A helical minibinder against Telluribacter TonB

The surface covered by this binder was a helical stretch of the energy transducer TonB from Telluribacter, together with nearby loops and a strand close to the end of the chain. It offered a mixture of nonpolar side chains, arginines and glutamates. The binder was an 85-residue miniprotein that met it with its second and third helices.

Target sequence: MKRQLMLLLALAGLWTMAGTPAAYAQSEEKIYTEVDKSPEFPGGVRAMYEYLARNIQYPTMAARNKVQGKVMTTFVVGEDGTIRDITVKSGVNKEVDQEAVRVIKRMPKWVPGELQGQRVAVQYNLPINFQVE

Starting binder sequence: SEKERKIAEELKEEAKKLFEEYKKKVPEAKDYQELFNKFRDDLIKLWEKALDKNPDIDSDFLAKVLFDLMMKKHSEFFEEVLKQQ

Folding the sequences together gives this model.
């Protein structure tokens, strides 16, 4: 009798802390960094560089001031191929970093990564090189 | 590989010549972004021809080479545009 009541009170406490479905859903997702099949832009790496070539516009002020460098981005490719949680790990400046983020946000859905035959969320790193001269 | 580096250098030289043709059009251009987009499209065609002529080459390697060159030429192009002001 005492053990049953203590267990029910403990379970009630856990449920009140995790009361929103959205919070519970987020806490259950695992994001992988090593998988059997990496996520892939639709059509492969060649298609990804074509997308970037067609859609990136060097910010005019950055070009004028000869601002250059590699924007190290990271994002999550979800189980459904959607991109989220775009972060600049190492940037160049505000304008260049914002352009890198903009084009990643506008990407089509990716082919999701796979682990043991299951589609999984995967963290992906994408360097984008902005060059002058 | 040495073969791939040589093919990449040949592609770069062709791309530089193509860019100089487009750069000459900057003073008379009505839409600078459209002019650069035409250069980009022609550059992609050059890259596709290089892949067709060299079926054993790593196409991802050439795609990265092309992208890096295009980014460099994009910045040079708009530097030239600013000179018109």
């Amino acid at each position: 009798m005492k053990r049953q009541l203590m267990l029910l009170l403990a379970l009630a406490g856990l449920w009140t802390m995790a009361g929103t479905p959205a919070a519970y859903a987020q806490s259950e997702e695992k994001i992988y960094t090593e998988v059997d099949k990496s996520p892939e832009f639709p059509g492969g790496v060649r298609a990804m560089y074509e997308y970037l070539a067609r859609n990136i516009q060097y910010p005019t002020m950055a070009a004028r001031n000869k601002v250059q460098g590699k924007v190290m981005t990271t994002f999550v490719v979800g189980e459904d191929g959607t991109i989220r949680d775009i972060t600049v790990k190492s940037g160049v400046n505000k304008e260049v970093d914002q352009e890198a983020v903009r084009v990643i946000k506008r990407m089509p859905k990716w082919v999701p990564g796979e682990l043991q035959g299951q589609r999984v969320a995967v963290q992906y790193n994408l360097p984008i090189n902005f060059q002058v001269e | 590989s040495e073969k791939e580096r040589k093919i990449a250098e040949e592609l770069k030289e062709e791309a530089k010549k193509l860019f100089e043709e487009y750069k000459k059009k900057v003073p008379e251009a009505k839409d600078y972004q459209e002019l650069f987009n035409k250069f980009r499209d022609d550059l992609i065609k050059l890259w596709e021809k290089a892949l067709d002529k060299n079926p054993d080459i790593d196409s991802d390697f050439l795609a990265k080479v092309l992208f890096d060159l295009m980014m460099k030429k994009h910045s040079e192009f708009f530097e030239e545009v600013l000179k018109q002001q």

All the structures here were computed, and every verdict on binding was a prediction drawn from a modelled interface, with nothing measured.

In the starting model, the binder's second helix lay along Arg46, Glu50 and Arg54 of the target. Its third helix ran from the target's Val45, past Tyr49, Ala53 and Ile56, to Tyr58 and the segment from Ile128 to Glu133. Each mutant carried one substitution in the binder and was compared with the template, meaning the best design up to that point.

If the binder took on p.Lys64Arg, the prediction went, its engagement with the target would be impaired. Lys64, in the binder's third helix, had rested against the target's Tyr49, but with arginine the complex could no longer be modelled reliably. Arginine keeps the positive charge, so its broad, flat tip may have been the difficulty, although there were no dependable contacts to confirm that.

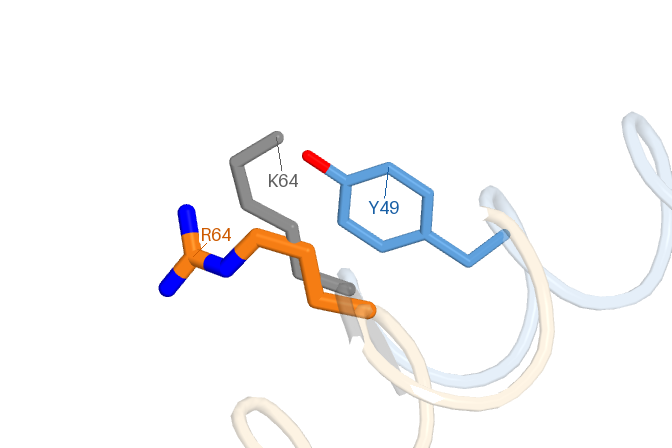
The p.Lys64Arg substitution beside target Tyr49, with the old side chain in gray, the new one in orange and the target's residues in blue. In every panel, a dashed line is a polar contact in that particular model; the discussion ignores those that don't recur across predictions.

It seemed that p.Lys64Met left predicted affinity about where it was. Methionine lay against the target's Tyr49 just as lysine had. Both have slender, flexible chains that can settle on an aromatic ring, which suggested that the contact did not need lysine's charge. With nothing gained, the template kept its lysine.

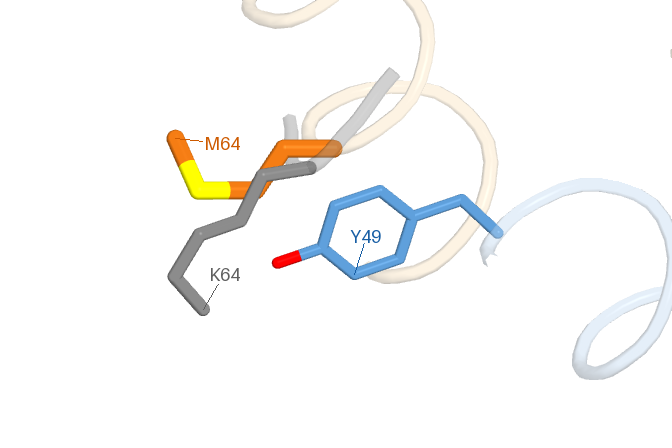
The p.Lys64Met substitution next to target Tyr49.

Following p.Lys64Glu, the complex was predicted to be less stable. The contact with the target's Tyr49 gave way to an uncertain placement of the whole binder. Losing the positive charge was an unlikely explanation, since methionine had been tolerated. Perhaps a carboxylate, which is costly to shield from water, sat poorly against the ring.

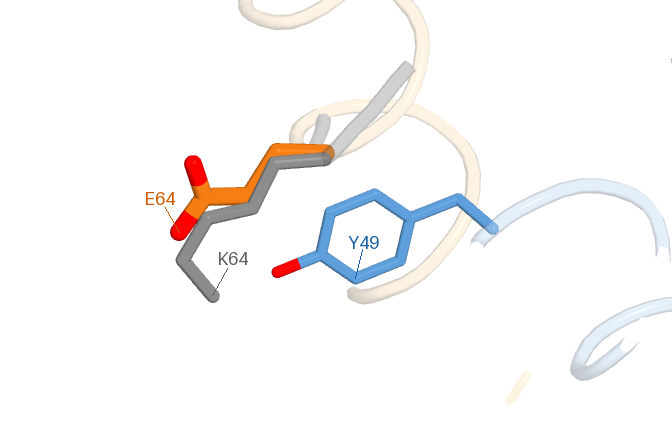
The p.Lys64Glu mutant laid onto the template's pose, with target Tyr49.

The substitution p.Ala63Lys was expected to weaken the complex. The binder's Ala63, also in the third helix, had tucked its methyl group against Arg46 and Tyr49 of the target, and no trustworthy arrangement emerged with lysine. A long side chain may have been short of room there, and it would also have brought a positive charge near the arginine.

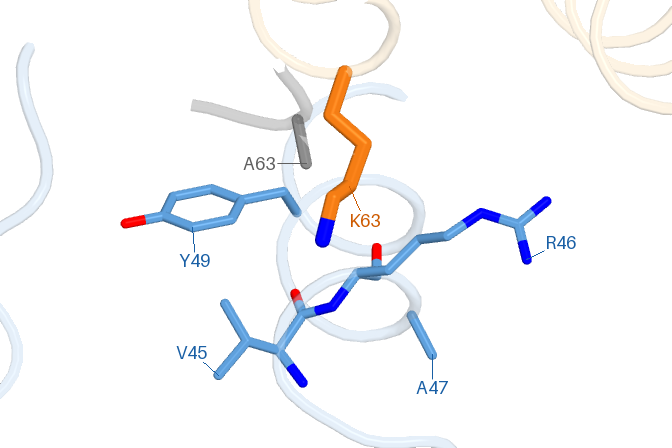
The p.Ala63Lys substitution among target Val45, Arg46, Ala47 and Tyr49.

For p.Met71Arg, the computed verdict was detrimental. Two turns further along the same helix, Met71 had reached in among the target's Ile56, Tyr58 and Phe130, and the mutant found no convincing way to dock. Methionine can mould itself to such an oily patch, whereas arginine would presumably have put a charge where little could compensate for it.

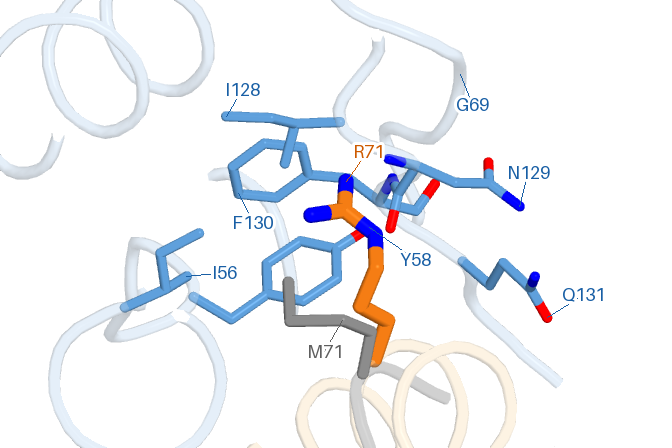
The p.Met71Arg mutant laid onto the template's pose, near target Ile56, Tyr58 and Phe130.

Next, p.Met70Ile weakened predicted binding. The binder's Met70 had covered the target's Ala53, and with isoleucine the binder's position became unreliable. Both residues are hydrophobic, so shape was the likelier issue. Isoleucine branches right beside the backbone and may have lacked the reach and flexibility to follow the target's surface.

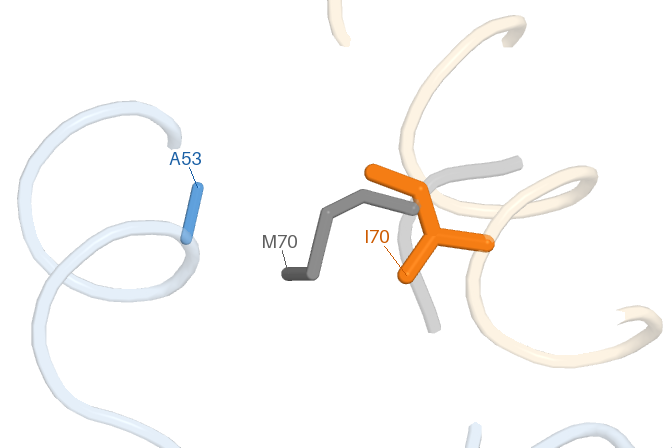
The p.Met70Ile mutant laid onto the template's pose, opposite target Ala53.

With p.Ala63Tyr, the binder was predicted to engage the target less well. Where alanine had fitted against the target's Arg46 and Tyr49, the large ring left no credible model of the complex. Tyrosine is uncharged, so this result pointed toward crowding as a problem it shared with lysine.

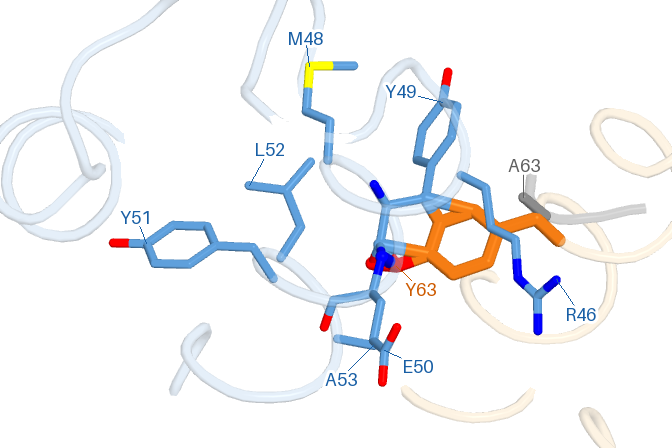
The p.Ala63Tyr substitution with target residues including Arg46, Tyr49 and Glu50.

It appeared that p.Ala63Ser left computed affinity essentially unchanged. Serine, only a hydroxyl larger than alanine, kept the contacts with the target's Arg46 and Tyr49. Nearby, the binder's Leu66 came to touch the target's Ala53, while its Phe67 lost that contact. A little polarity was apparently acceptable in a small residue, but it earned no place in the template.

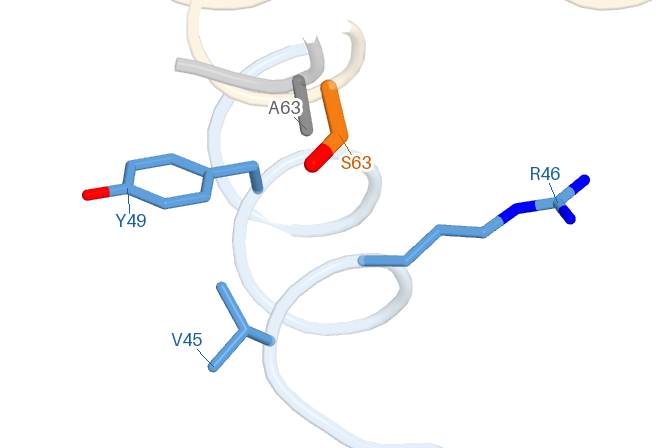
The p.Ala63Ser substitution beside target Val45, Arg46 and Tyr49.

After p.Ala63Leu, the modelled complex was less stable. Alanine's close fit against the target's Arg46 and Tyr49 was replaced by a docking too uncertain to interpret. Leucine is nonpolar and comfortable in helices, which left its bulk as the most plausible cause.

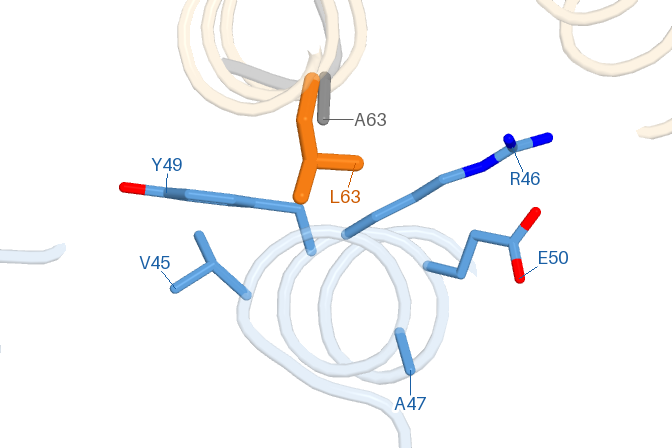
The p.Ala63Leu mutant laid onto the template's pose, near target Arg46, Tyr49 and Glu50.

The substitution p.Ala63Ile was also expected to weaken the complex. Again, no reliable fit against the target's Arg46 and Tyr49 was found. Charged, aromatic and aliphatic replacements had now all fared worse than alanine, and only serine had matched it. The simplest inference was that the binder's helix came too close to the target here to admit a larger side chain.

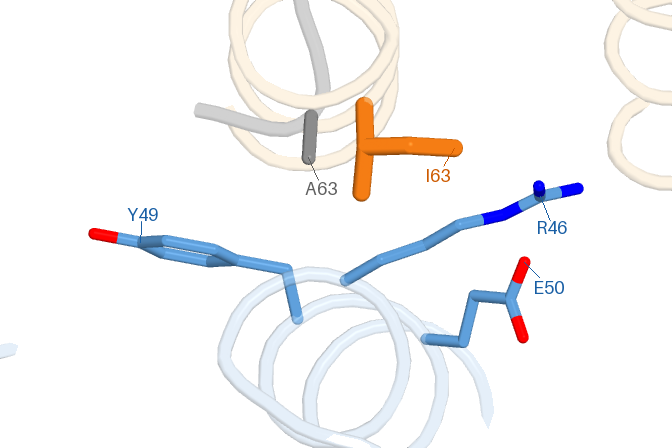
The p.Ala63Ile substitution beside target Arg46, Tyr49 and Glu50.

For p.Leu51Gln, the predicted effect was inconsequential. Leu51, in the binder's second helix, had leaned on the target's Arg46, whereas glutamine only grazed it. That this contact could fade at no apparent cost suggested a position on the rim of the interface, where a polar group can stay in water. The template retained leucine.

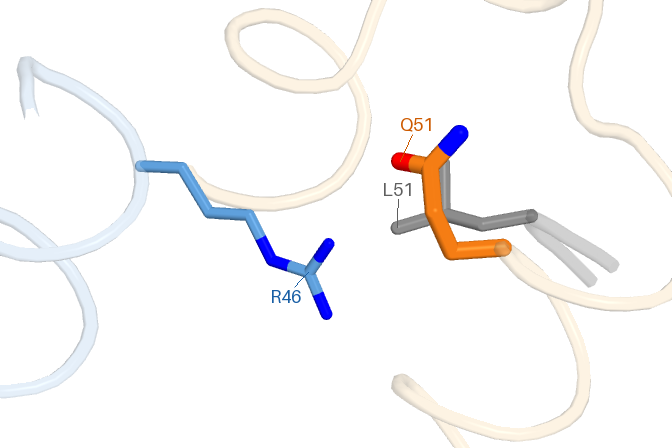
The p.Leu51Gln substitution next to target Arg46.

Likewise, p.His74Thr left predicted binding about the same. His74, in the binder's third helix, had touched Gln57 and Tyr58 in a target loop, and the shorter threonine reached only Tyr58. Meanwhile, the binder's Arg40 gained hydrogen bonds to the target backbone at Ala53 and Ile56, and the binder's Leu66 replaced its Phe67 against Ala53. These gains and losses may have balanced out, and the substitution was not kept.

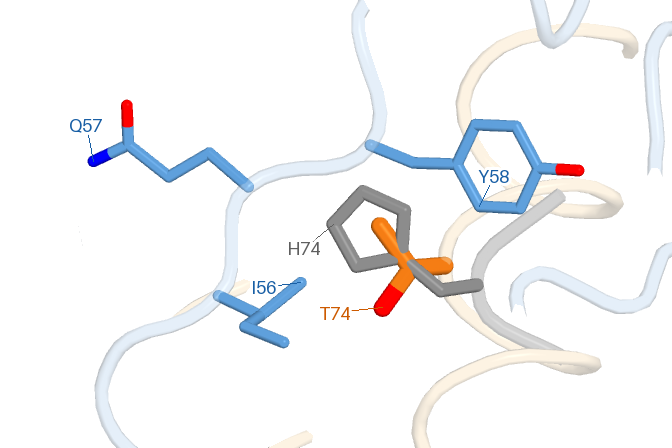
The p.His74Thr substitution beside target Ile56, Gln57 and Tyr58.

If the binder took on p.Met70Pro, its hold on the target was likely to be impaired, according to the model. The methionine that had covered the target's Ala53 was gone, and the complex had no well-defined arrangement. Like isoleucine, proline lacks methionine's reach. It also has no backbone amide hydrogen to donate, so it may have distorted the third helix.

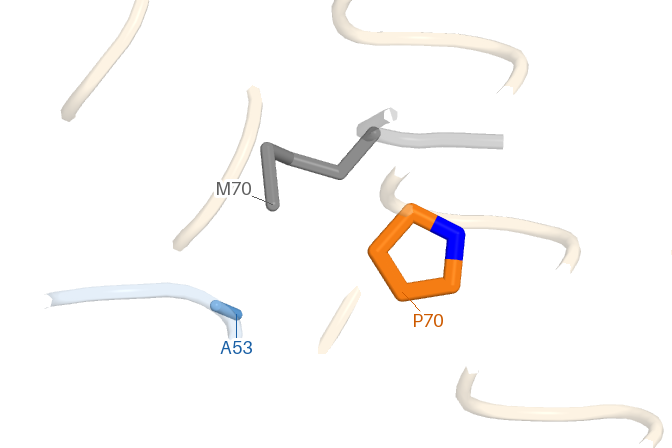
The p.Met70Pro substitution opposite target Ala53.

It seemed that p.Phe67Leu left predicted affinity lower. Phe67 sat in the middle of the third helix's binding face, spanning the target's Tyr49, Leu52, Ala53, Ile56 and Ile128. With leucine, the binder could not be placed with any certainty. The smaller side chain was still hydrophobic, but it probably could not fill the space or meet Tyr49 as a broad ring could.

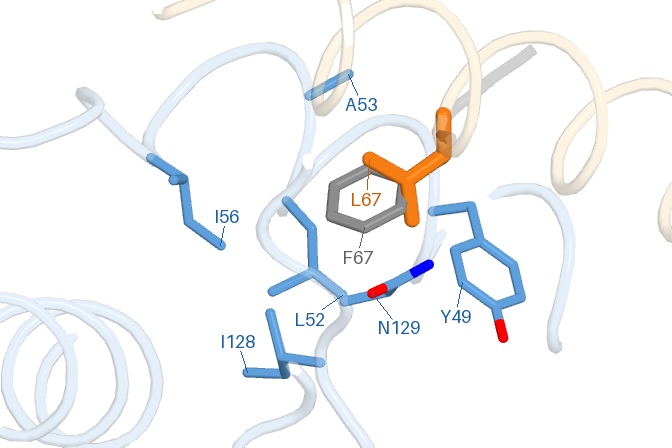
The p.Phe67Leu mutant laid onto the template's pose, among target Tyr49, Leu52, Ala53, Ile56 and Ile128.

Following p.Ile44Phe, the complex was predicted to be far more stable. Ile44, in the binder's second helix, had touched only the target's Arg54, while phenylalanine stretched across Glu50, Ala53 and Arg54. Its ring plausibly covered the alanine and the carbon stems of the charged residues on either side, a surface that isoleucine had left underused.

Other contacts shifted too. The binder's Leu66 met the target's Ala53, and its Leu82 met the target's Thr60, while its Ser75 parted from the target's Val132. An unfavorable approach between the binder's Glu48 and the target's Glu50, both negative, also disappeared, which may have helped. This mutant became the template.

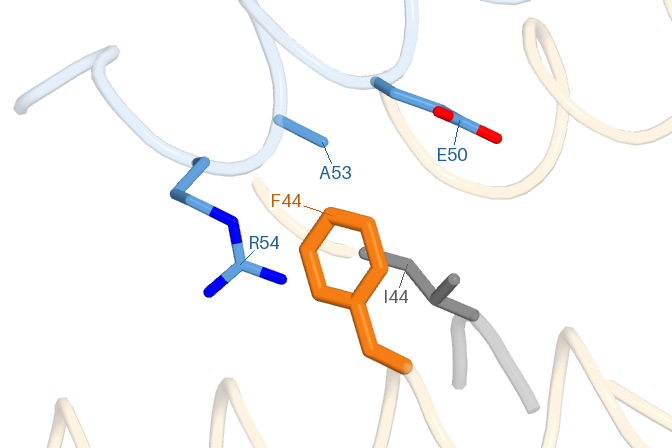
The p.Ile44Phe substitution against target Glu50, Ala53 and Arg54.

On that template, p.Trp47Tyr was expected to strengthen the complex. Trp47, one turn along from the binder's new phenylalanine, had lain against the target's Arg46 and Glu50. Tyrosine gave up the arginine but stayed against Glu50 and formed a hydrogen bond with it. A phenolic hydroxyl is a good donor to a carboxylate, and that pairing seemingly outweighed the loss of ring area. The substitution was carried forward, so the template now held both Phe44 and Tyr47.

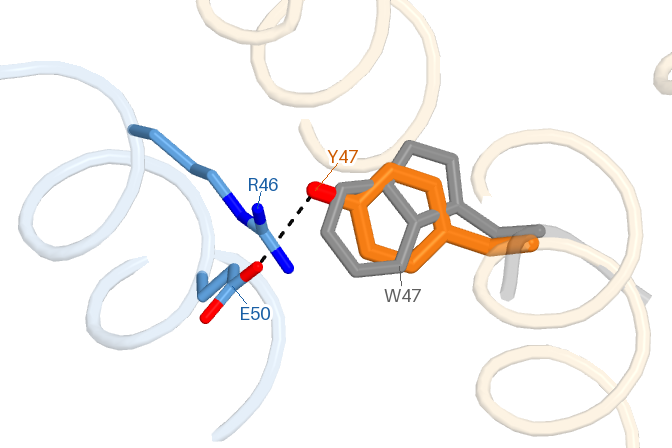
The p.Trp47Tyr substitution beside target Arg46 and Glu50.

For p.Phe44His, the computed verdict was detrimental. Histidine still touched the target's Glu50 and Arg54, but it lost phenylalanine's contact with Ala53. The binder's Met71 also drew away from the target's Asn129, and a new hydrogen bond from the binder's Arg40 to the backbone of the target's Ile56 did not make up the difference. Neither isoleucine nor this smaller, more polar ring had reached Ala53, supporting the idea that broad nonpolar coverage mattered here. Phenylalanine stayed.

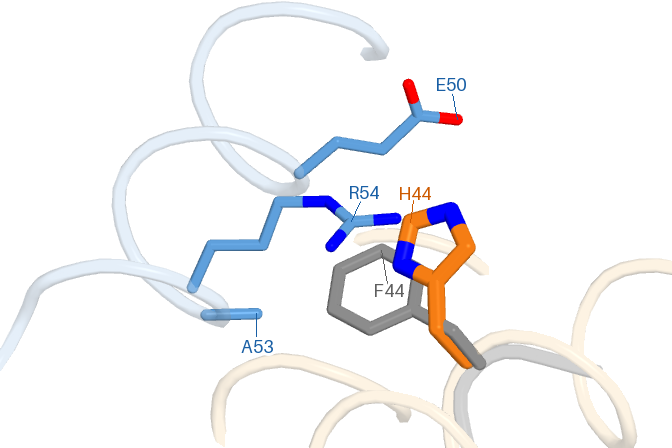
The p.Phe44His substitution against target Glu50, Ala53 and Arg54.

Back in the third helix, p.Lys64Ala left predicted binding roughly unchanged. Even alanine touched the target's Tyr49, and the binder's neighbouring Ala63 regained contact with that ring. The binder's Met71 traded the target's Ile56 for Gln131, and its Lys72 picked up the target's Val132. Most of the lysine side chain thus seemed dispensable, though removing it brought no advantage and the template was unaltered.

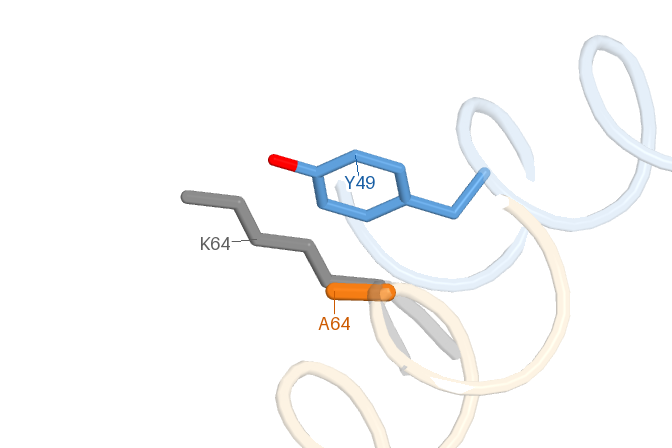
The p.Lys64Ala substitution next to target Tyr49.

If this template took on p.Lys64Met, its engagement with the target was predicted to be preserved, as it had been in the starting design. Methionine again took lysine's place against the target's Tyr49, and again was not adopted. The position had accepted lysine, methionine and alanine but not arginine or glutamate, a pattern that the contacts alone did not fully explain.

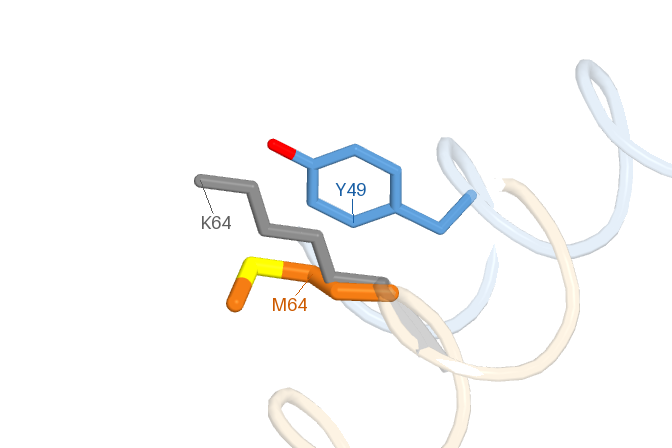
The p.Lys64Met substitution in the updated template, beside target Tyr49.

The best design overall was therefore p.Ile44Phe/p.Trp47Tyr. It was predicted to bind far better than the starting design, and its interface was modelled with confidence.

Final binder sequence: SEKERKIAEELKEEAKKLFEEYKKKVPEAKDYQELFNKFRDDLFKLYEKALDKNPDIDSDFLAKVLFDLMMKKHSEFFEEVLKQQ

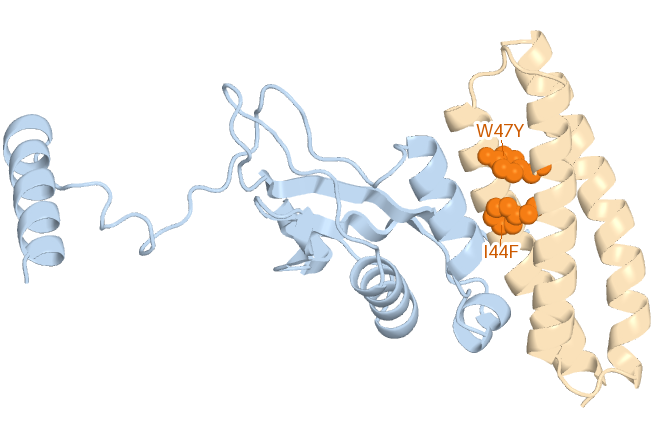
The whole final complex, with the target in pale blue, the binder in pale orange and the side chains changed by p.Ile44Phe/p.Trp47Tyr as orange spheres.

Taken together, the predictions favored a nonpolar core on the binder's third helix. Phe67 supplied a broad ring for the target's Tyr49, Leu52, Ala53 and Ile56. Met70 and Met71 supplied long, flexible side chains, the former over Ala53 and the latter among Ile56, Tyr58 and Phe130. On the second helix, they favored a large nonpolar ring at position 44 to span the target's Glu50, Ala53 and Arg54, and a tyrosine at 47 to hydrogen-bond with Glu50.

Around that core, the final model showed the binder's Arg40, Asp60 and His74 hydrogen-bonding to the target backbone, and its Lys72 and Glu79 forming salt bridges with the target's Glu133 and Lys66, respectively. Of these, only His74 was varied, and threonine served about as well. Binder position 51 similarly tolerated glutamine, and position 64 accepted methionine or alanine.

What the predictions argued against in the binder was arginine or glutamate at 64, a smaller ring or side chain at 44 or 67, isoleucine or proline at 70, and arginine in the oily patch at 71. At position 63, pressed close to the target's helix, they favored nothing larger than alanine or serine.